Side-chain changes in a minibinder against a Streptomyces primase/polymerase domain protein

The starting design was a 63-residue minibinder that laid its first strand alongside a strand of the target and rested its first helix on the neighbouring surface. The target was a DNA primase/polymerase bifunctional N-terminal domain-containing protein from Streptomyces, possibly just one domain of it.

Target sequence: MYEKIANPWLPTWIPDAGHALRHAGIHFDAVRMKGAQAERTAAELLLRTHFDAGPIIRELTGERYLYFLLPPQTATAHRWPPGVRTLTRAVGYSAYVGVPALTGVTWPLDWRSVPTEEVPFVEGELLSDVVARCSAGGPRSARPT

Starting design: SKELIELSIKALEELAELVKNYKEPEKVEVNDADFKKIYHFNSREDLKKEIEELKKLLEEVSQ

Backbone model:
């Protein structure tokens, strides 16, 4: 509860308890993926960043999406393979994403990777490169990484 | 399930506050765990109606 007051670097958009809706495109952009694509991407991103990858939200139920949180208004600067969806703000379109607290009971969401002072957001260029490599092997790709 | 209905009501009530002054159509997408919906709003009345329907459903499954 007092973590945000004592740690001013903590994003104000992370709720104090449970989970809450936050406006994508204002506080962050979200890059959403699931399944093997999501898990391979998250694992590789963590390895490349020495386990400081930036904020990744995980769904514990349902389709079990991962949401990689980028600086706001930056997700559309990249190309994304099939299976990946960006959530941001655009003309005539708003998106809201559930965000868990850092501590306590947050089900059905939690953090696959928490933000840190050094890495408050996932780096978009790195994520774009990693997910492209982790998505290789589709019908149109034969390139080794 | 009661948990999904409760999550849906919470999300929609929060959304209603966020969009309370919309004057033109807007596409709004919500991703809140298992509650994933896309709405086209011309007014808050559409959203209020869905909230009331979910509250009625919650009451039914809680009995």
């Amino acid at each position: 509860m007092y973590e945000k007051i004592a740690n001013p670097w903590l994003p104000t958009w992370i709720p104090d308890a449970g989970h809450a809706l936050r406006h994508a495109g204002i506080h962050f952009d979200a890059v959403r993926m699931k399944g093997a694509q999501a898990e391979r991407t998250a694992a590789e991103l963590l390895l490349r960043t020495h386990f400081d990858a930036g904020p990744i939200i995980r769904e514990l139920t349902g389709e079990r999406y991962l949401y990689f949180l980028l600086p706001p208004q930056t997700a559309t600067a990249h190309r994304w393979p099939p299976g990946v969806r960006t959530l941001t703000r655009a003309v005539g379109y708003s998106a809201y994403v559930g965000v868990p607290a850092l501590t306590g009971v947050t089900w059905p969401l939690d953090w696959r990777s928490v933000p840190t002072e050094e890495v408050p957001f996932v780096e978009g260029e790195l994520l774009s490169d990693v997910v492209a490599r982790c998505s290789a092997g589709g019908p149109r790709s034969a390139r080794p990484t | 399930s009661k948990e999904l209905i409760e999550l849906s009501i919470k999300a929609l009530e929060e959304l209603a506050e966020l969009v309370k002054n919309y004057k033109e159509p807007e596409k709004v997408e919500v991703n809140d765990a298992d509650f994933k919906k896309i709405y086209h709003f011309n007014s808050r009345e559409d959203l209020k109606k869905e909230i009331e329907e979910l509250k009625k459903l919650l009451e039914e499954v809680s009995q």

Binder residues K27, E29 and N31 formed backbone hydrogen bonds with target G92, S94, Y96 and G98. Nearby, binder L7, V30, D32 and A33 covered a largely nonpolar target patch of H19, L21, P108 and L109. Salt bridges joined binder E29 to target R85 and binder K36 to target E59. All structures and effects on binding here were computed, not measured, with outcomes reflecting how a structure prediction model judged the interface. Each design was made from, and compared with, the best one so far, called the template.

V28M, in the binder's first strand, ranked about level with the start. Methionine lay against target Y96 just as valine had, so the longer side chain seemed to add nothing, and it was not kept.

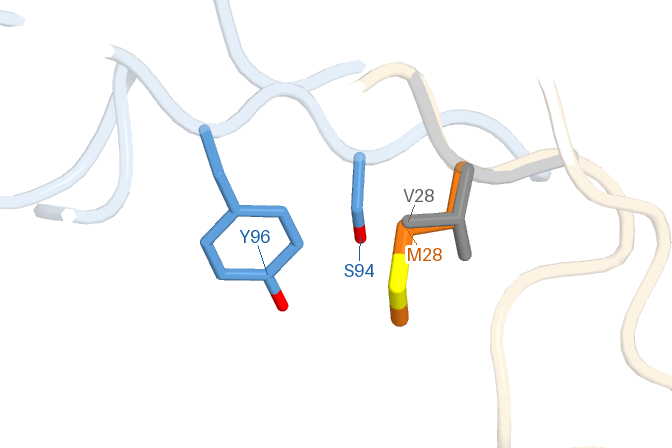
V28M near target S94 and Y96, with the old side chain in gray, the new one in orange and target residues in blue. Each close-up shows one of several predicted models, with close polar atoms joined by dashes; the discussion ignores those that don't recur across predictions.

L15W with D34K came out far behind in the prediction. Binder L15, on the first helix, had only grazed target Y96, while loop residue D34 had hydrogen-bonded to target T61 and the backbone of G62. The variant could not be placed reliably, so either the added bulk or the charge reversal may have been responsible.

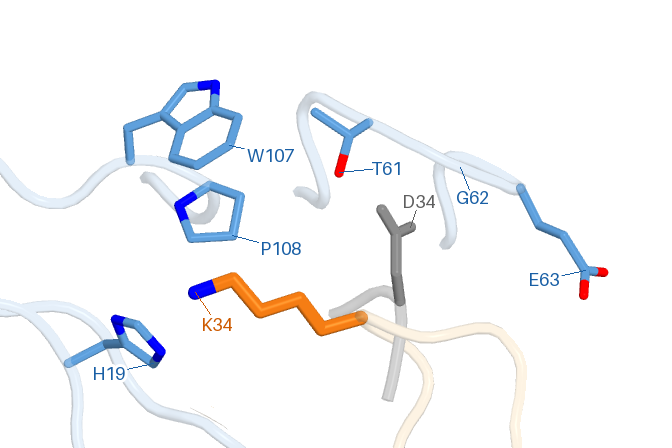
D34K laid onto the template's pose, with target H19, T61, G62 and P108.

Y22F together with E29K ranked far worse, with no dependable placement on the target. Binder Y22 had been a loop residue at the fringe of target S94 and Y96, whereas E29 had paired with target R85 and hydrogen-bonded to Y93. A lysine facing that arginine was the likelier culprit, though it was not tested alone.

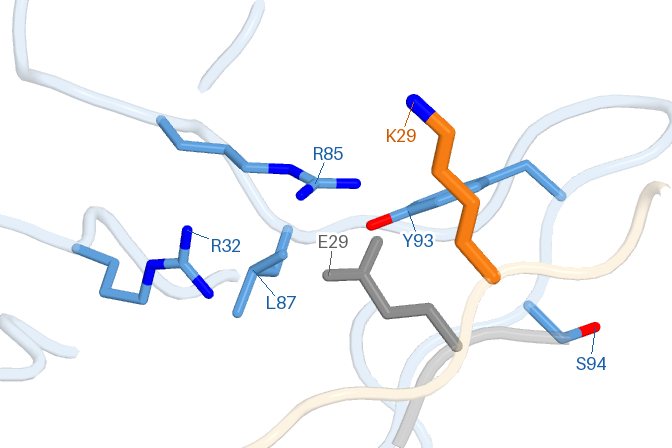
E29K among target R32, R85, L87 and Y93.

Combining E26Y with E29K put the design far behind the template. Binder E26 had touched target G92 and hydrogen-bonded to S94, and the new contacts were too uncertain to read. The recurrence of E29K strengthened the suspicion that positive charge was unwelcome beside target R85.

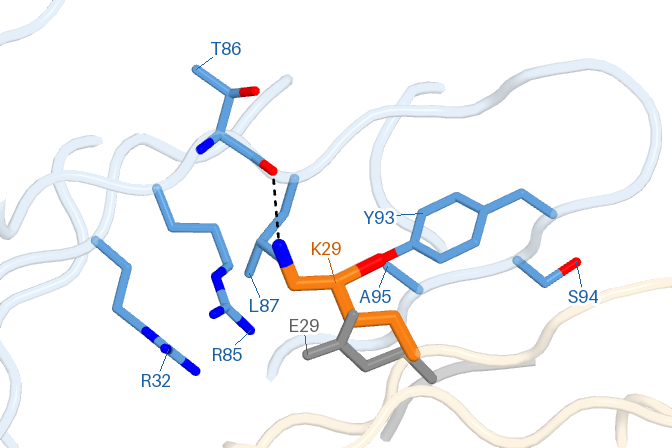
E29K with target R85, Y93, A95 and their neighbours.

E14I and V30M ranked far worse. Both original residues had leaned on target L21, and binder E14 had also hydrogen-bonded to its backbone. An isoleucine side chain cannot make that bond, and methionine may have crowded the site, but no trustworthy complex emerged to distinguish these explanations.

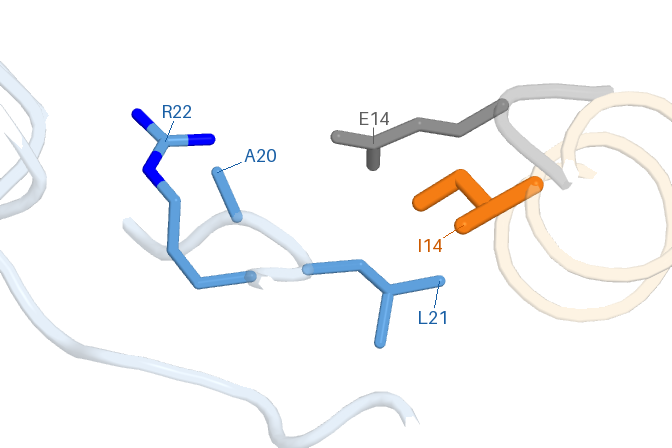
E14I laid onto the template's pose beside target A20, L21 and R22.

K10L plus K36D left the ranking essentially unchanged. Binder position 10 lost its hydrogen bond to the backbone of target H19, and in the second strand D36 put a like charge beside target E59 in place of a salt bridge. Binder N31 also let go of target Y67 and L87. New helix contacts, from L7 to target L21 and from A11 and E14 to target Y96, may have compensated. Neither mutation was retained.

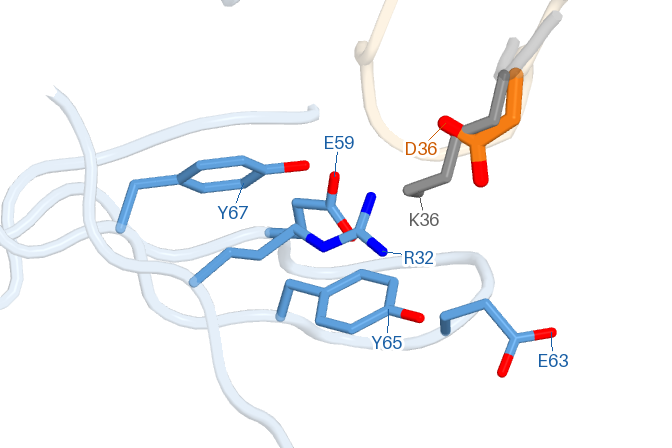
K36D near target E59, E63, Y65 and Y67.

A33N, in the loop after the first strand, came out behind. Alanine had nestled against target P108 and L109, and the variant had no reliable placement. A polar amide may have suited those nonpolar neighbours poorly, although no modelled contacts were available to confirm this.

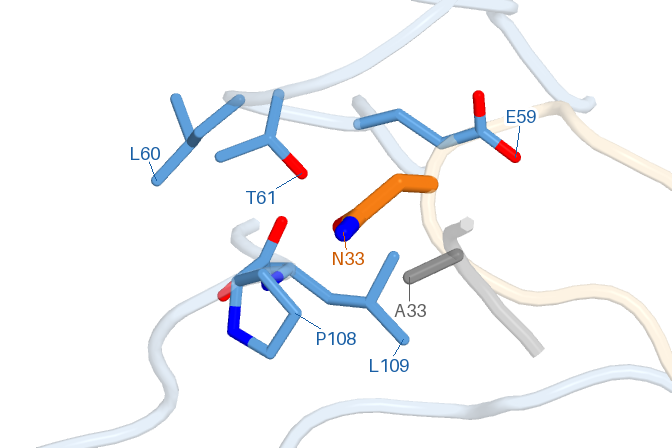
A33N laid onto the template's pose among target E59, T61, P108 and L109.

The design carrying L7W and V30W ranked far worse. Binder L7 had rested on target H19 and P108, and V30 on target L21. The prediction did not settle on a complex, plausibly because one or both tryptophans were too large for space already occupied by smaller side chains.

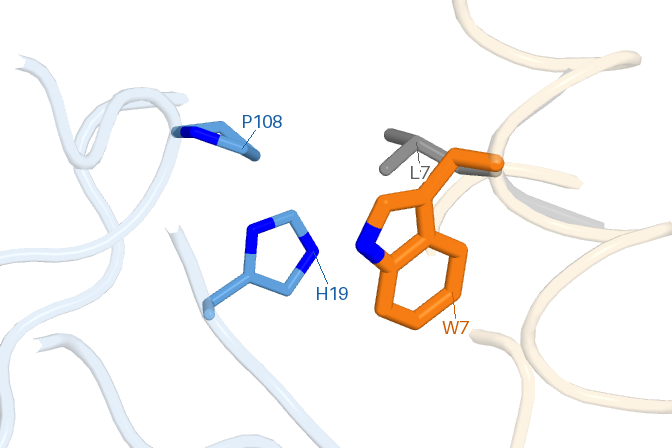
L7W laid onto the template's pose next to target H19 and P108.

L15Y on its own ranked worse. Leucine had made only glancing contact with target Y96, yet with tyrosine the binder's position became uncertain. This suggested that the helix had little room for an aromatic ring here.

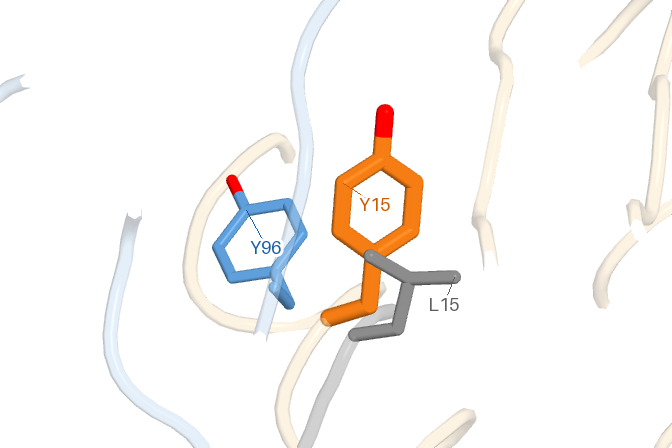
L15Y laid onto the template's pose beside target Y96.

S8I with I38V came out far ahead in the prediction and became the template. Neither original residue had held a steady contact with the target. Afterwards I8, on the first helix, just brushed target L21, and V38, in the second strand, still had no lasting contact. The differences lay elsewhere: binder L7 gained target L21, the A11 backbone hydrogen-bonded to target Y96, and L15 met target S94, while N31 and D34 gave up some contacts. The pair may have seated the helix better, but their own contacts did not explain so large a gain.

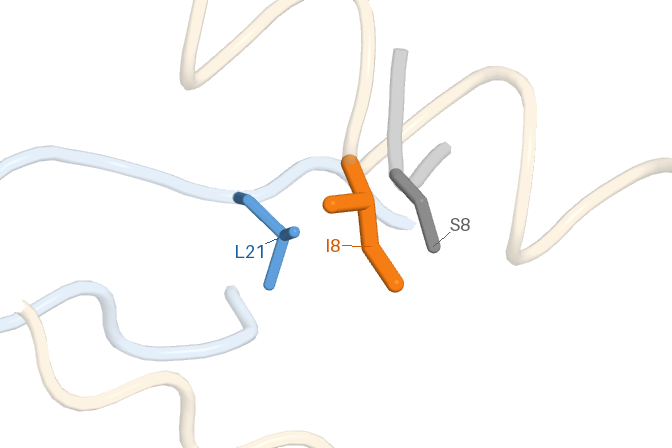
S8I near target L21, with the old binder laid onto the new pose.

L15W, alone on this template, ranked worse. Where leucine had touched target S94, tryptophan hydrogen-bonded to it and also reached Y96. However, binder V28 lost its contact with target S94, and N31 lost a hydrogen bond to the backbone of target Y96. The large ring apparently made its contacts at the expense of the adjacent strand, consistent with the result for tyrosine.

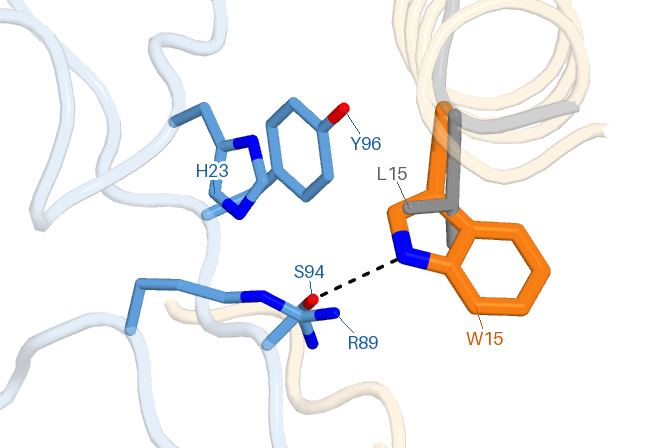
L15W among target H23, R89, S94 and Y96.

E26H and K27S came out about even with the template and were not carried forward. Histidine gave up a salt bridge that E26 made with target R89 in this template, but kept the contacts with target G92, Y93 and S94. Serine lost lysine's packing against target Y93 while preserving the backbone pairing, which probably mattered more than either side chain.

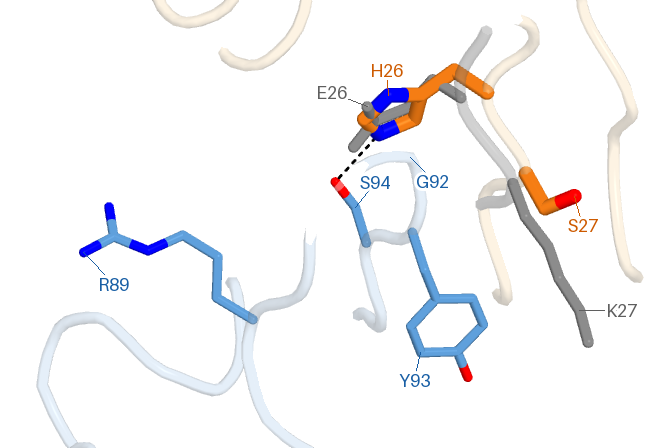
E26H and K27S alongside target R89, G92, Y93 and S94.

D32F, at the end of the first strand, ranked better and was adopted. Aspartate had hydrogen-bonded to target H19 and lain against H19 and L21. Phenylalanine gave up the bond, kept both neighbours and extended to target G98, P108 and L109. Burying a carboxylate is costly, and an aromatic ring likely suited this mostly nonpolar patch better. Binder L7 also picked up target A20, although E26, N31 and A33 each lost some contact.

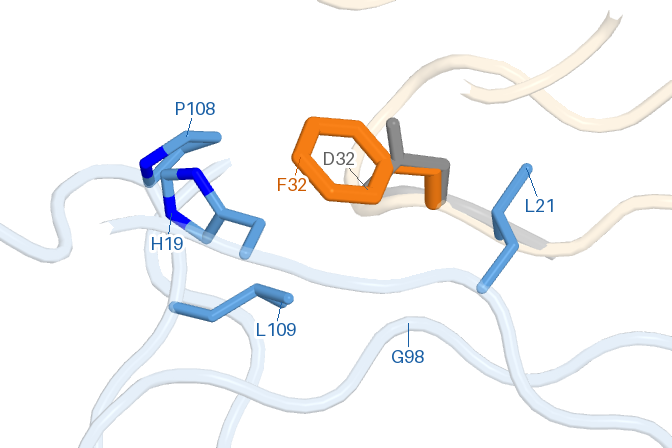
D32F among target H19, L21, G98, P108 and L109.

L15V combined with E26F came out ahead, giving a new template. Valine sat against target Y96, which leucine had only skimmed, and binder E14 now packed against and hydrogen-bonded to that tyrosine. F26 stayed on target G92 without glutamate's links to R89 and S94, while binder Y22 gained target V91. A smaller residue at position 15 may have let the helix settle closer, which would fit the setbacks with aromatic rings there, but neither mutation was isolated.

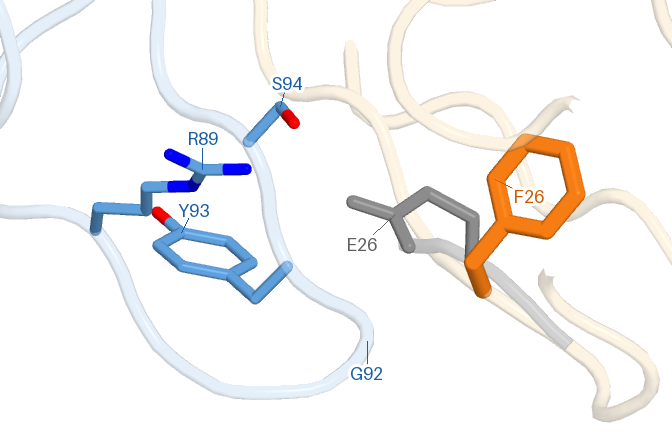
E26F beside target R89, G92, Y93 and S94.

E29Y with A33E ranked about the same, so the template stood. Tyrosine replaced the salt bridge to target R85 with packing on R85 and L87 and a hydrogen bond to target R32, leaving the backbone pairing intact. Binder E33 kept alanine's contact with target P108, reached E59 and hydrogen-bonded to T61. The added contacts brought no net gain, but they suggested that position 29 did not strictly need an acid, nor position 33 a small nonpolar residue.

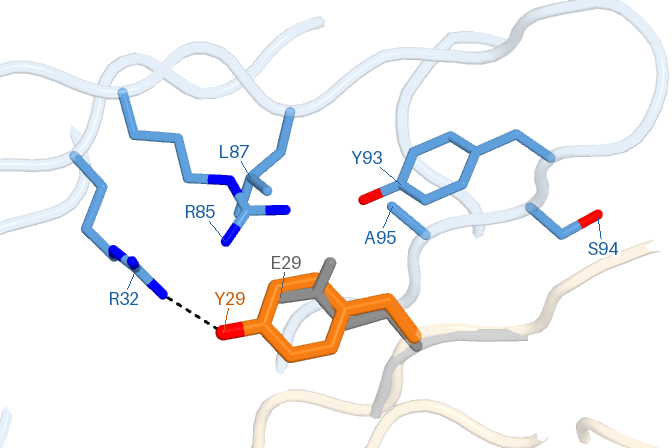
E29Y among target R32, R85, L87 and Y93.

N31Q made no real difference to the ranking and was left out. Glutamine preserved the strand pairing and the hydrogen bond to target R32, and its longer reach added target Y67 and L87. Binder D34 regained target T61 and G62, while E29 slipped off target A95. The contacts did not explain why these additions brought no benefit.

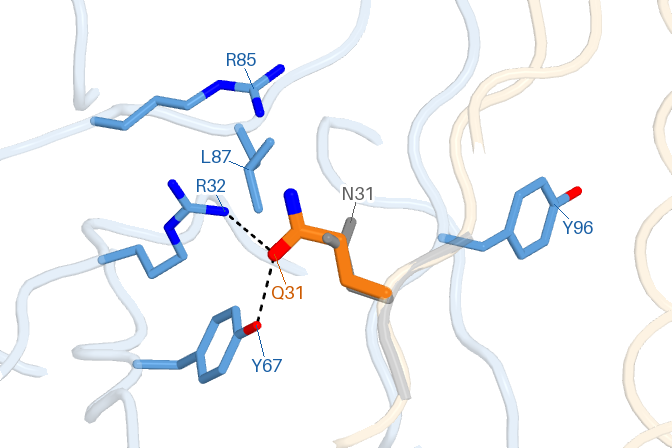
N31Q near target R32, Y67, L87 and Y96.

V38I and K48L came out level with the template, which was retained. Neither binder position, in the second strand and second helix respectively, engaged the target steadily before or after. Since isoleucine returned at no evident cost, S8I probably drove the earlier gain, unless K48L masked a loss.

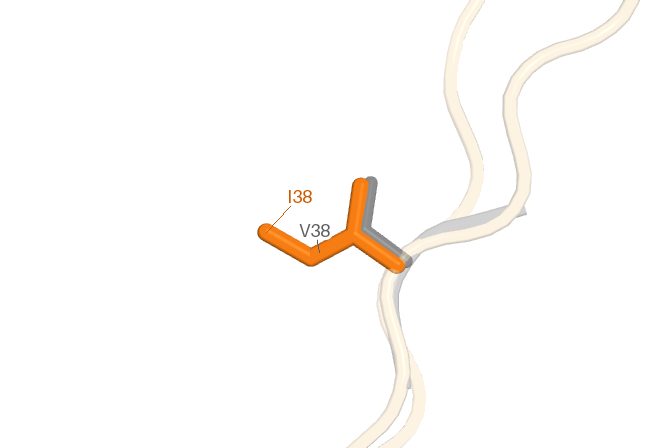
V38I in the binder, with no target residue close enough to be drawn.

The best design overall carried S8I, L15V, E26F, D32F and I38V. It ranked far better than the start, and its interface was predicted with confidence.

Best design: SKELIELIIKALEEVAELVKNYKEPFKVEVNFADFKKVYHFNSREDLKKEIEELKKLLEEVSQ

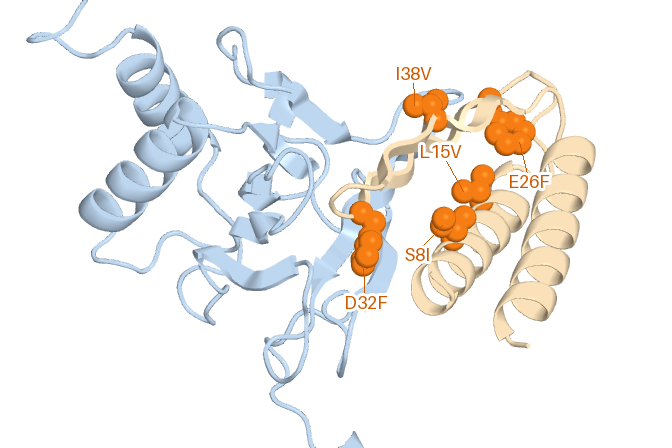
The whole final complex, with the target in pale blue, the binder in pale orange and side chains that differ from the start as orange spheres.

Taken together, the predictions favored a binder whose positions 27, 29 and 31 paired through the backbone with the target stretch from G92 to G98. Their side chains had some freedom: glutamate or tyrosine served at 29, and either amide at 31. The target patch of H19, L21, P108 and L109 was best covered by nonpolar residues, with phenylalanine at binder position 32 supported by L7, V30 and probably I8. Target Y96 was best met by compact helix residues at 11 and 15 and a hydrogen-bonding glutamate at 14. The salt bridges from binder positions 26 and 36 appeared dispensable.

The predictions disfavored aromatic rings at binder position 15 and asparagine at 33. Lysine at 29, facing target R85, was a strong suspect. Larger residues at 7 and 30, isoleucine at 14 and lysine at 34 also warranted caution, although each fell behind only alongside another mutation.